# Mutating a nanobody against an OST-HTH/LOTUS domain protein

The target is an OST-HTH/LOTUS domain protein from the Rhizobium/Agrobacterium group.

Target sequence: MPQKSKIDKALISMLSKAVTATADEDGWVNLGAVGSHVAKQSPEFDSRNYGFARLSDLVEATGKFDIDRSGRTQKGVLIHLKTVPTTTKK

Starting nanobody, numbered sequentially along the chain: EVKLVESGGGLVQPGGSLRLSCAASGSLLIFEYIGWYRQTPGKQRDLVADISNSGNTEYGDSVKGRFTISRDNTKNTVYLQMNSLKPEDTAVYYCYGRDYSDTEYWGQGTQVTVSS

The predicted pose of the binder on its target:
Amino acid sequence: MPQKSKIDKALISMLSKAVTATADEDGWVNLGAVGSHVAKQSPEFDSRNYGFARLSDLVEATGKFDIDRSGRTQKGVLIHLKTVPTTTKK
Amino acid sequence: EVKLVESGGGLVQPGGSLRLSCAASGSLLIFEYIGWYRQTPGKQRDLVADISNSGNTEYGDSVKGRFTISRDNTKNTVYLQMNSLKPEDTAVYYCYGRDYSDTEYWGQGTQVTVSS
Repeated sequence: MPQKSKIDKALISMLSKAVTATADEDGWVNLGAVGSHVAKQSPEFDSRNYGFARLSDLVEATGKFDIDRSGRTQKGVLIHLKTVPTTTKK
Repeated sequence: EVKLVESGGGLVQPGGSLRLSCAASGSLLIFEYIGWYRQTPGKQRDLVADISNSGNTEYGDSVKGRFTISRDNTKNTVYLQMNSLKPEDTAVYYCYGRDYSDTEYWGQGTQVTVSS
């Protein structure tokens, strides 16, 4: 039986790598670029599998990203890895 | 800017079939969901079908079992196979996509008329 997946470290790692691969100098990246990158790398990925209709809502729910929904660049939702350093080294 | 262009609309008899195509000017992978809405005069646009990059589909209740959405990423085209058409399916059909940044894209619409 298919079940909704929980937000886990594998998901967060995948999203973080996609942000790193697509962000420019200031670290902000269009979520469209992130989503397209993920779709290429993990064709089975779908935000609905985690219970979210939109990638933007899933990303927000992880708590690991800053989100700008203001439309300041006319390109939709932007995201950035949070600046708070990870204390886990394992 | 990515554009969506519909084709395949027309006049068909009840019980007949039509296949709509929606060609995107760029990669379909930018769309978290892409598919079709339809509108009759005086009504809001209603979901007909959509499909995600993972292949998950959603259909409006009135078209389940009769319509099938599919996609071809190499041609950047989404298809709507419409079978067992009824007069109630008469509408303007719009290609619709929403990218991962929550930006919405609409085609110009194609008329489908189901008439005896």

Every structure and effect on binding described here is a computed prediction, not a measurement.

## 1. E32S, Y33Q, Y100G

In CDR1, E32 hydrogen-bonds to target S47 and the L55 backbone, and Y33 to target R48 and the A53 backbone. Y100 in CDR3 lies against target G35 and L55. This mutant is predicted to be strongly affinity-lowering. It finds no reliable pose, perhaps because shortening all three side chains strips away too much interface.

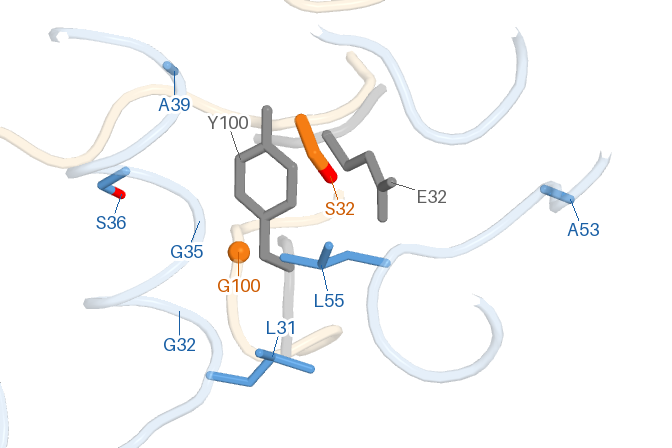
Y100G and E32S overlaid on the baseline pose near target G35 and L55, with old side chains gray, new ones orange and target residues blue. The close-ups each come from a single predicted structure, whose polar contacts are dashed; only those that persist from model to model count as bonds in the text.

## 2. D50N, Y100R, D102P

D50 in CDR2 grazes target R48, Y100 covers target G35 and L55, and D102 in CDR3 hydrogen-bonds to target S56. The bottom line is much poorer predicted binding, with no dependable placement. Arginine brings charge to a nonpolar patch and proline constrains the loop; either could be responsible.

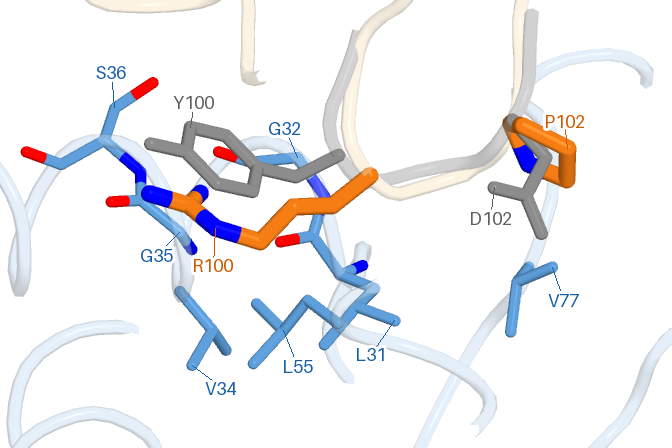
D102P and Y100R overlaid on the baseline pose near target G35, L55 and V77.

## 3. I30L, R98A

I30 in CDR1 brushes target S36. R98 in CDR3 hydrogen-bonds to the target's A53 backbone and rests against its similarly charged R54. With these mutations, predicted affinity holds, and the baseline stays. L30 remains peripheral, A98 hardly reaches target R54, and binder Y33 now packs there. Relief of repulsion may offset the lost hydrogen bond.

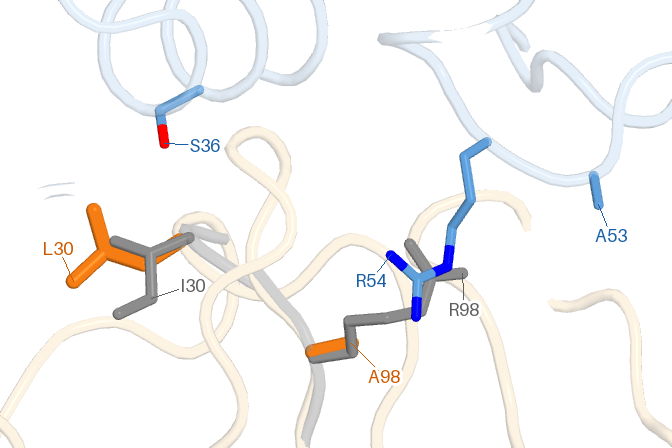
R98A and I30L with target S36, A53 and R54.

## 4. E32W

Besides its hydrogen bonds, E32 packs against target R54 and L55. The tryptophan mutant comes out as strongly affinity-lowering in the prediction, and no convincing complex forms. This single mutation shows that the position matters: a bulky indole probably cannot fit the site or accept hydrogen bonds as the carboxylate does.

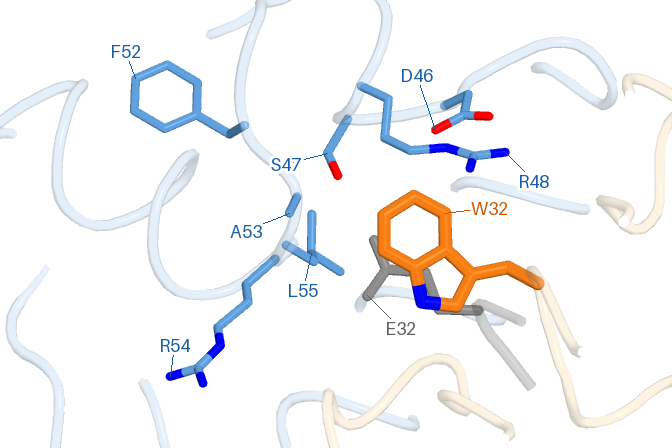
E32W with target S47, R54 and L55.

## 5. Y33E, N53Y, Y100T

Y33 lies against target R48, N53 in CDR2 against target A39, and Y100 against target G35 and L55. The verdict is far poorer predicted binding. The pose is too uncertain to interpret, though losing both existing aromatic contacts may outweigh any attraction between E33 and target R48.

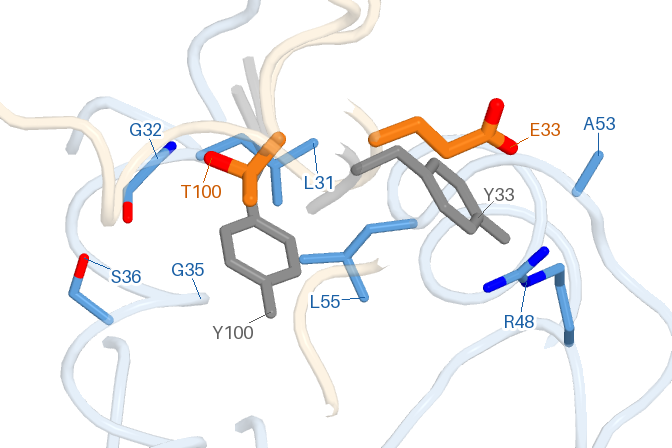
Y100T and Y33E with target G35, R48 and L55.

## 6. T103E

T103 in CDR3 only just reaches target K75 and G76. As a result of T103E, predicted affinity increases, and this becomes the baseline. Glutamate packs on both residues and hydrogen-bonds to the G76 backbone. Nearby, binder S101 trades hydrogen bonds to target N30, L31 and G32 for packing on L31. Extra reach probably helps, as may negative charge beside a lysine, although no salt bridge appears.

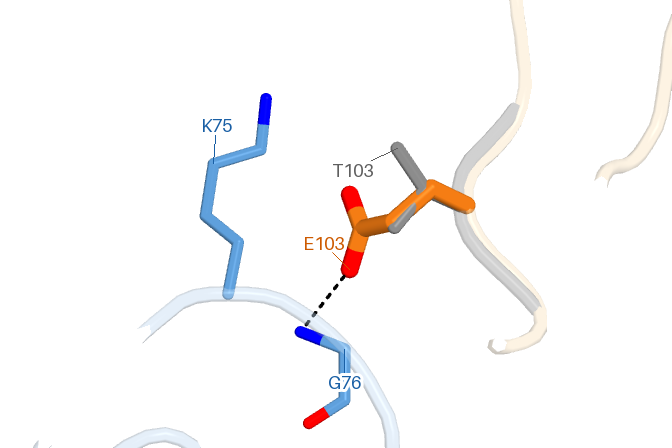
T103E with target K75 and G76.

## 7. L29V, S101N

L29 in CDR1 began against target K40. S101 packs on target L31 and G76 and pairs backbone to backbone with V77. The mutant is predicted to be affinity-lowering and is dropped. V29 meets target S36, and N101 hydrogen-bonds to target N30, G32 and V77. However, binder D102 loses its packing on target V77, and E103 its K75 contact and G76 hydrogen bond, suggesting that the loop is displaced.

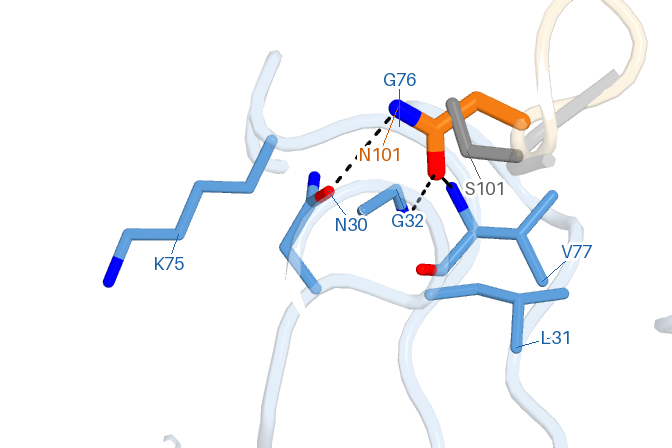
S101N with target N30, G32, G76 and V77.

## 8. Y33A, S54A, R98S

Y33 packs and hydrogen-bonds at target R48 and A53, S54 in CDR2 hydrogen-bonds to target D46, and R98 sits near target R54. The net result is improved predicted binding, so all three mutations enter the baseline. A33 scarcely touches target R48, A54 retains packing on target E44 and D46, and S98 makes no lasting contact. Binder Y100 gains target A39. Less crowding or repulsion may let the nanobody settle, but no single mutation can take the credit.

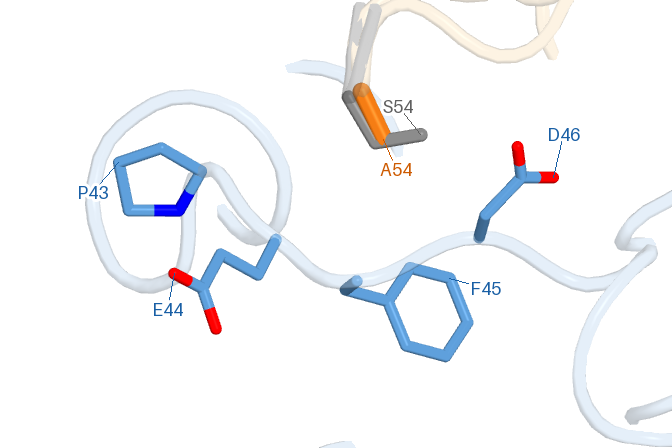
S54A with target E44 and D46.

## 9. S52H, T57Q

In CDR2, S52 hydrogen-bonds to target D46, while T57 skims target R48. With this pair, predicted affinity decreases, and the baseline stands. H52 packs and hydrogen-bonds with both target residues, and Q57 stays marginal. These richer contacts do not explain the loss, though the ring may crowd a site suited to serine.

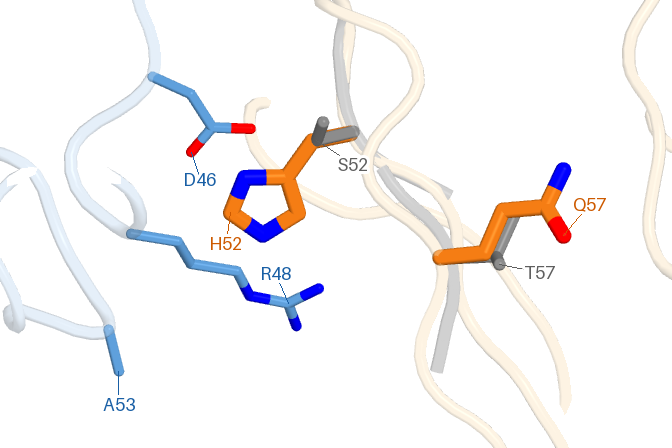
S52H and T57Q with target D46 and R48.

## 10. E32N, N56I, S101D

E32 bonds to target S47 and L55, N56 in CDR2 to target D46, and S101 to the target's V77 backbone. This combination is predicted to be strongly affinity-lowering and yields no trustworthy pose. Asparagine may fall short of the glutamate's partners, isoleucine has no hydrogen-bonding side chain, and aspartate may bury a charge beside target L31.

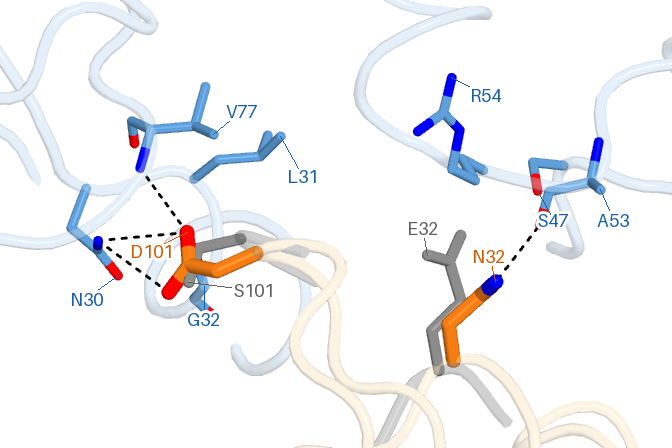
S101D and E32N with target L31, S47 and V77.

## 11. A54V

A54 rests on target E44 and D46. The bottom line on A54V is poorer predicted binding, so alanine stays. Valine touches the same residues, but binder Y100 loses target A39. The branched side chain probably nudges the nanobody away from this acidic loop, with effects reaching CDR3.

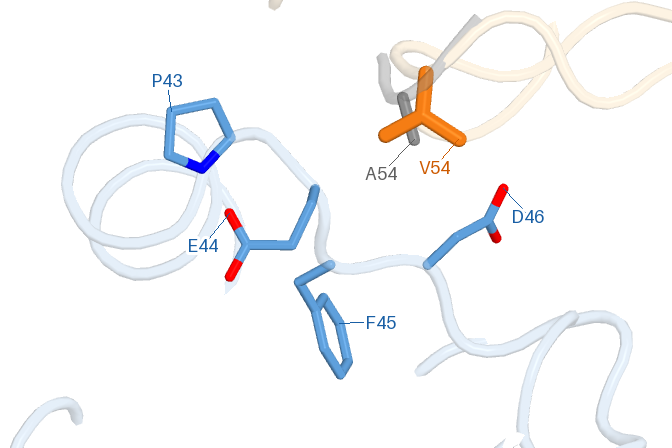
A54V with target E44 and D46.

## 12. Y100I, E103L, Y105L

Y100 now spans target G35, S36, A39 and L55, E103 holds target K75 and G76, and Y105 in CDR3 has no persistent partner. After these mutations, predicted affinity falls steeply, with no credible docking. Hydrophobicity alone seems insufficient: isoleucine lacks a flat ring, and leucine gives up the glutamate's polar group.

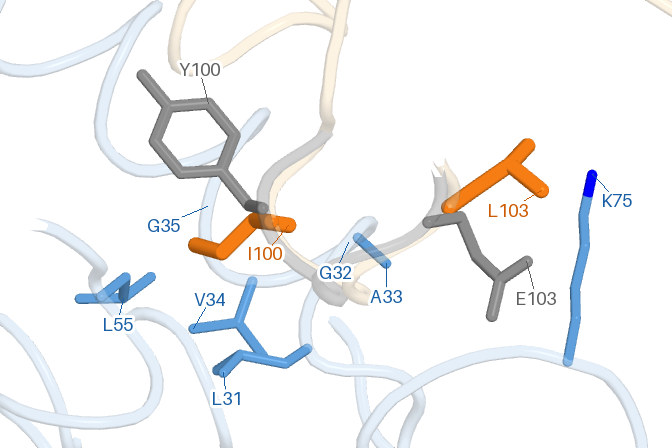
Y100I and E103L overlaid on the baseline pose near target G35, L55 and K75.

## 13. L29Q, N53D

By now L29 only brushes target S36, and N53 target A39 and P43. The mutant is predicted to be strongly affinity-lowering. Q29 has no stable contact, D53 still grazes target A39, and binder Y100 exchanges target A39 for G32. Such small shifts hardly explain the drop, although a new carboxylate near target E44 and D46 could be repelled.

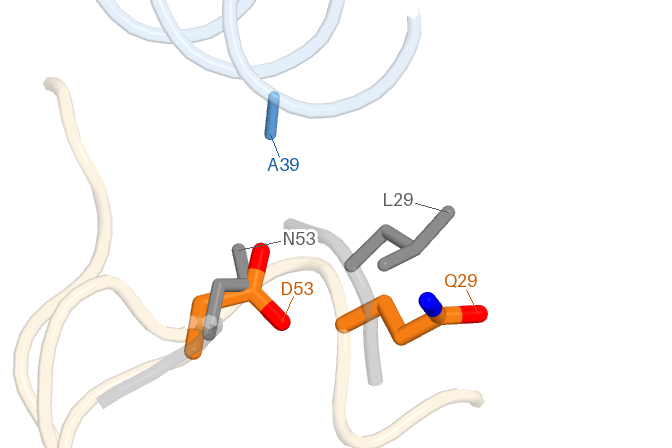
N53D and L29Q with target A39.

## 14. I30T, E32Q, Y100S

I30 skims target S36, E32 links target S47, R54 and L55, and Y100 covers the helical surface around target G35. The upshot is much poorer predicted binding. T30 stays marginal, Q32 keeps only the hydrogen bond to the target's L55 backbone, and S100 touches only L55. The thinning of contacts at both 32 and 100 is the likely cause.

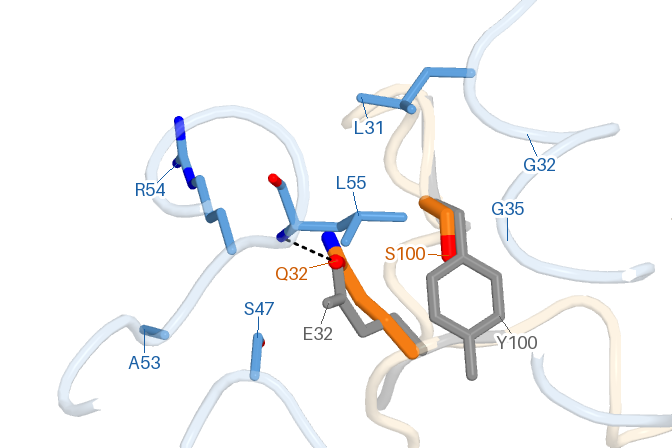
Y100S and E32Q with target G35, S47 and L55.

## 15. L29G, D50E, Y100F

L29 grazes target S36, D50 now forms a salt bridge with target R48, and Y100 lies across target G35, S36, A39 and L55. With these changes, predicted affinity decreases, and the baseline is kept. G29 remains peripheral, E50 preserves the bridge, and F100 swaps target S36 for G32. The loss is milder than in other mutants at 100, plausibly because the ring survives.

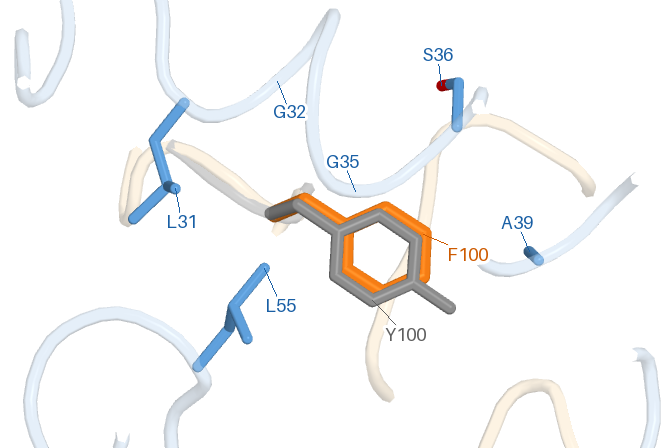
Y100F with target G32, G35, A39 and L55.

## 16. S52K

S52 supplies a hydrogen bond to target D46. The lysine mutant is predicted to be strongly affinity-lowering. K52 loses that bond and presses against the positive target R48. Binder D50 loses its salt bridge, and E32 its S47 hydrogen bond and L55 packing on the target. Length and charge together probably unsettle this network.

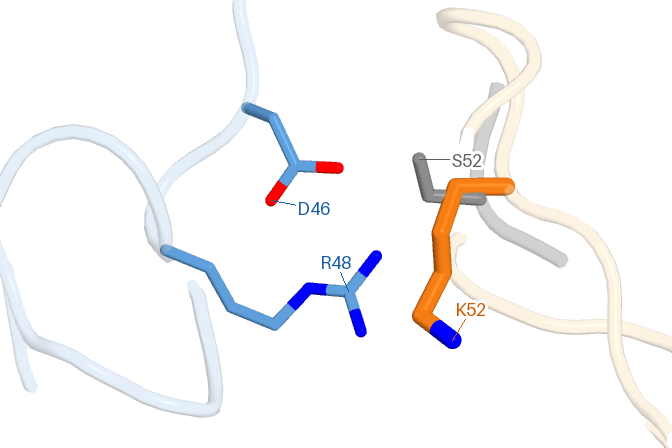
S52K with target D46 and R48.

## 17. Y100Q, S101V, E103Q

These CDR3 positions engage target G35 and L55, the V77 backbone, and K75 and G76, respectively. The bottom line is far poorer predicted binding, without a reliable pose. Losing the ring, branching at 101 and neutralizing 103 could each contribute.

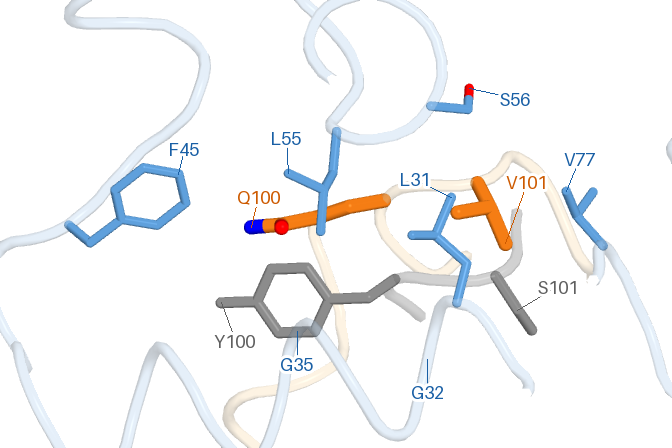
Y100Q and S101V with target G35, L55 and V77.

## 18. L29S, S98R

L29 makes glancing contact with target S36, and S98 has no regular partner. As a result of these mutations, predicted affinity increases, and both are kept. S29 stays at the edge, while the restored R98 packs on target R54 and hydrogen-bonds to the A53 backbone. Those contacts may outweigh the like charges, but arginine was dispensable earlier, and L29S could contribute.

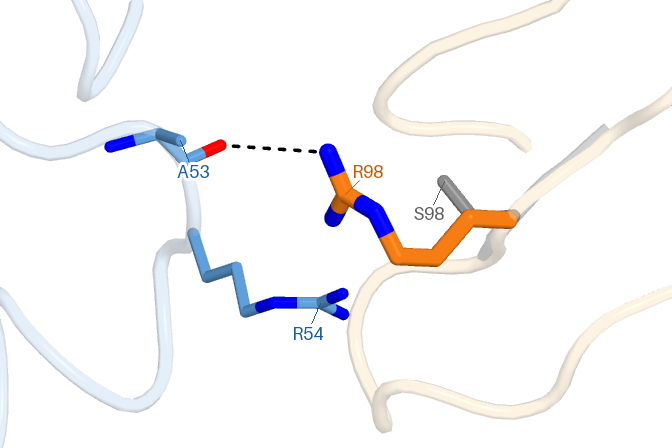
S98R with target A53 and R54.

## The resulting design

Mutant 18 is the best overall. It differs from the start by L29S, Y33A, S54A and T103E, and has much better predicted binding and a confidently modelled interface.

Final sequence: EVKLVESGGGLVQPGGSLRLSCAASGSLSIFEAIGWYRQTPGKQRDLVADISNAGNTEYGDSVKGRFTISRDNTKNTVYLQMNSLKPEDTAVYYCYGRDYSDEEYWGQGTQVTVSS

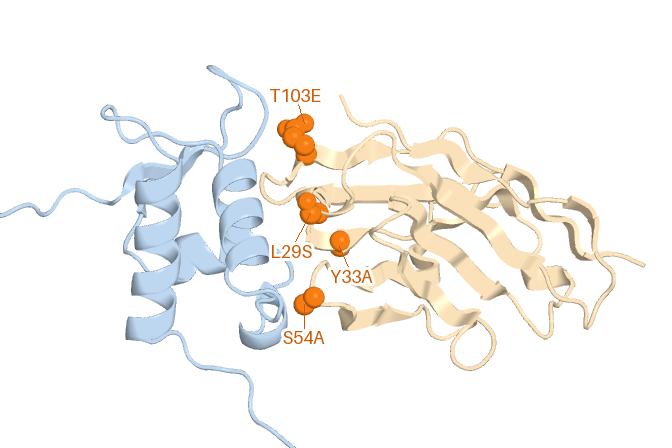
The whole final complex, with the target pale blue, the binder pale orange and side chains that differ from the start as orange spheres.

## What this target wants from a binder

The predictions favor glutamate at binder position 32, reaching target S47 and the L55 backbone. They also favor an aromatic ring at 100, with tyrosine faring best, presumably because target G35 leaves room for a flat side chain on the helix. Position 100 was never mutated alone, so that preference is less certain. Binder S101, D102 and E103 hold the target's K75–V77 loop and S56, with the clearest evidence supporting glutamate at 103.

Around target D46 and R48, the favored arrangement is an acid at binder 50, small side chains at 52 and 54, and hydrogen bonding from S52 and N56. Alanine suffices at 33, and arginine at 98 appears useful in the final context.

The predictions argue against bulk at 32, 52 or 54, positive charge facing target R48, and loss of the ring at 100. More tentatively, they disfavor an acid at 53 and larger side chains at 101.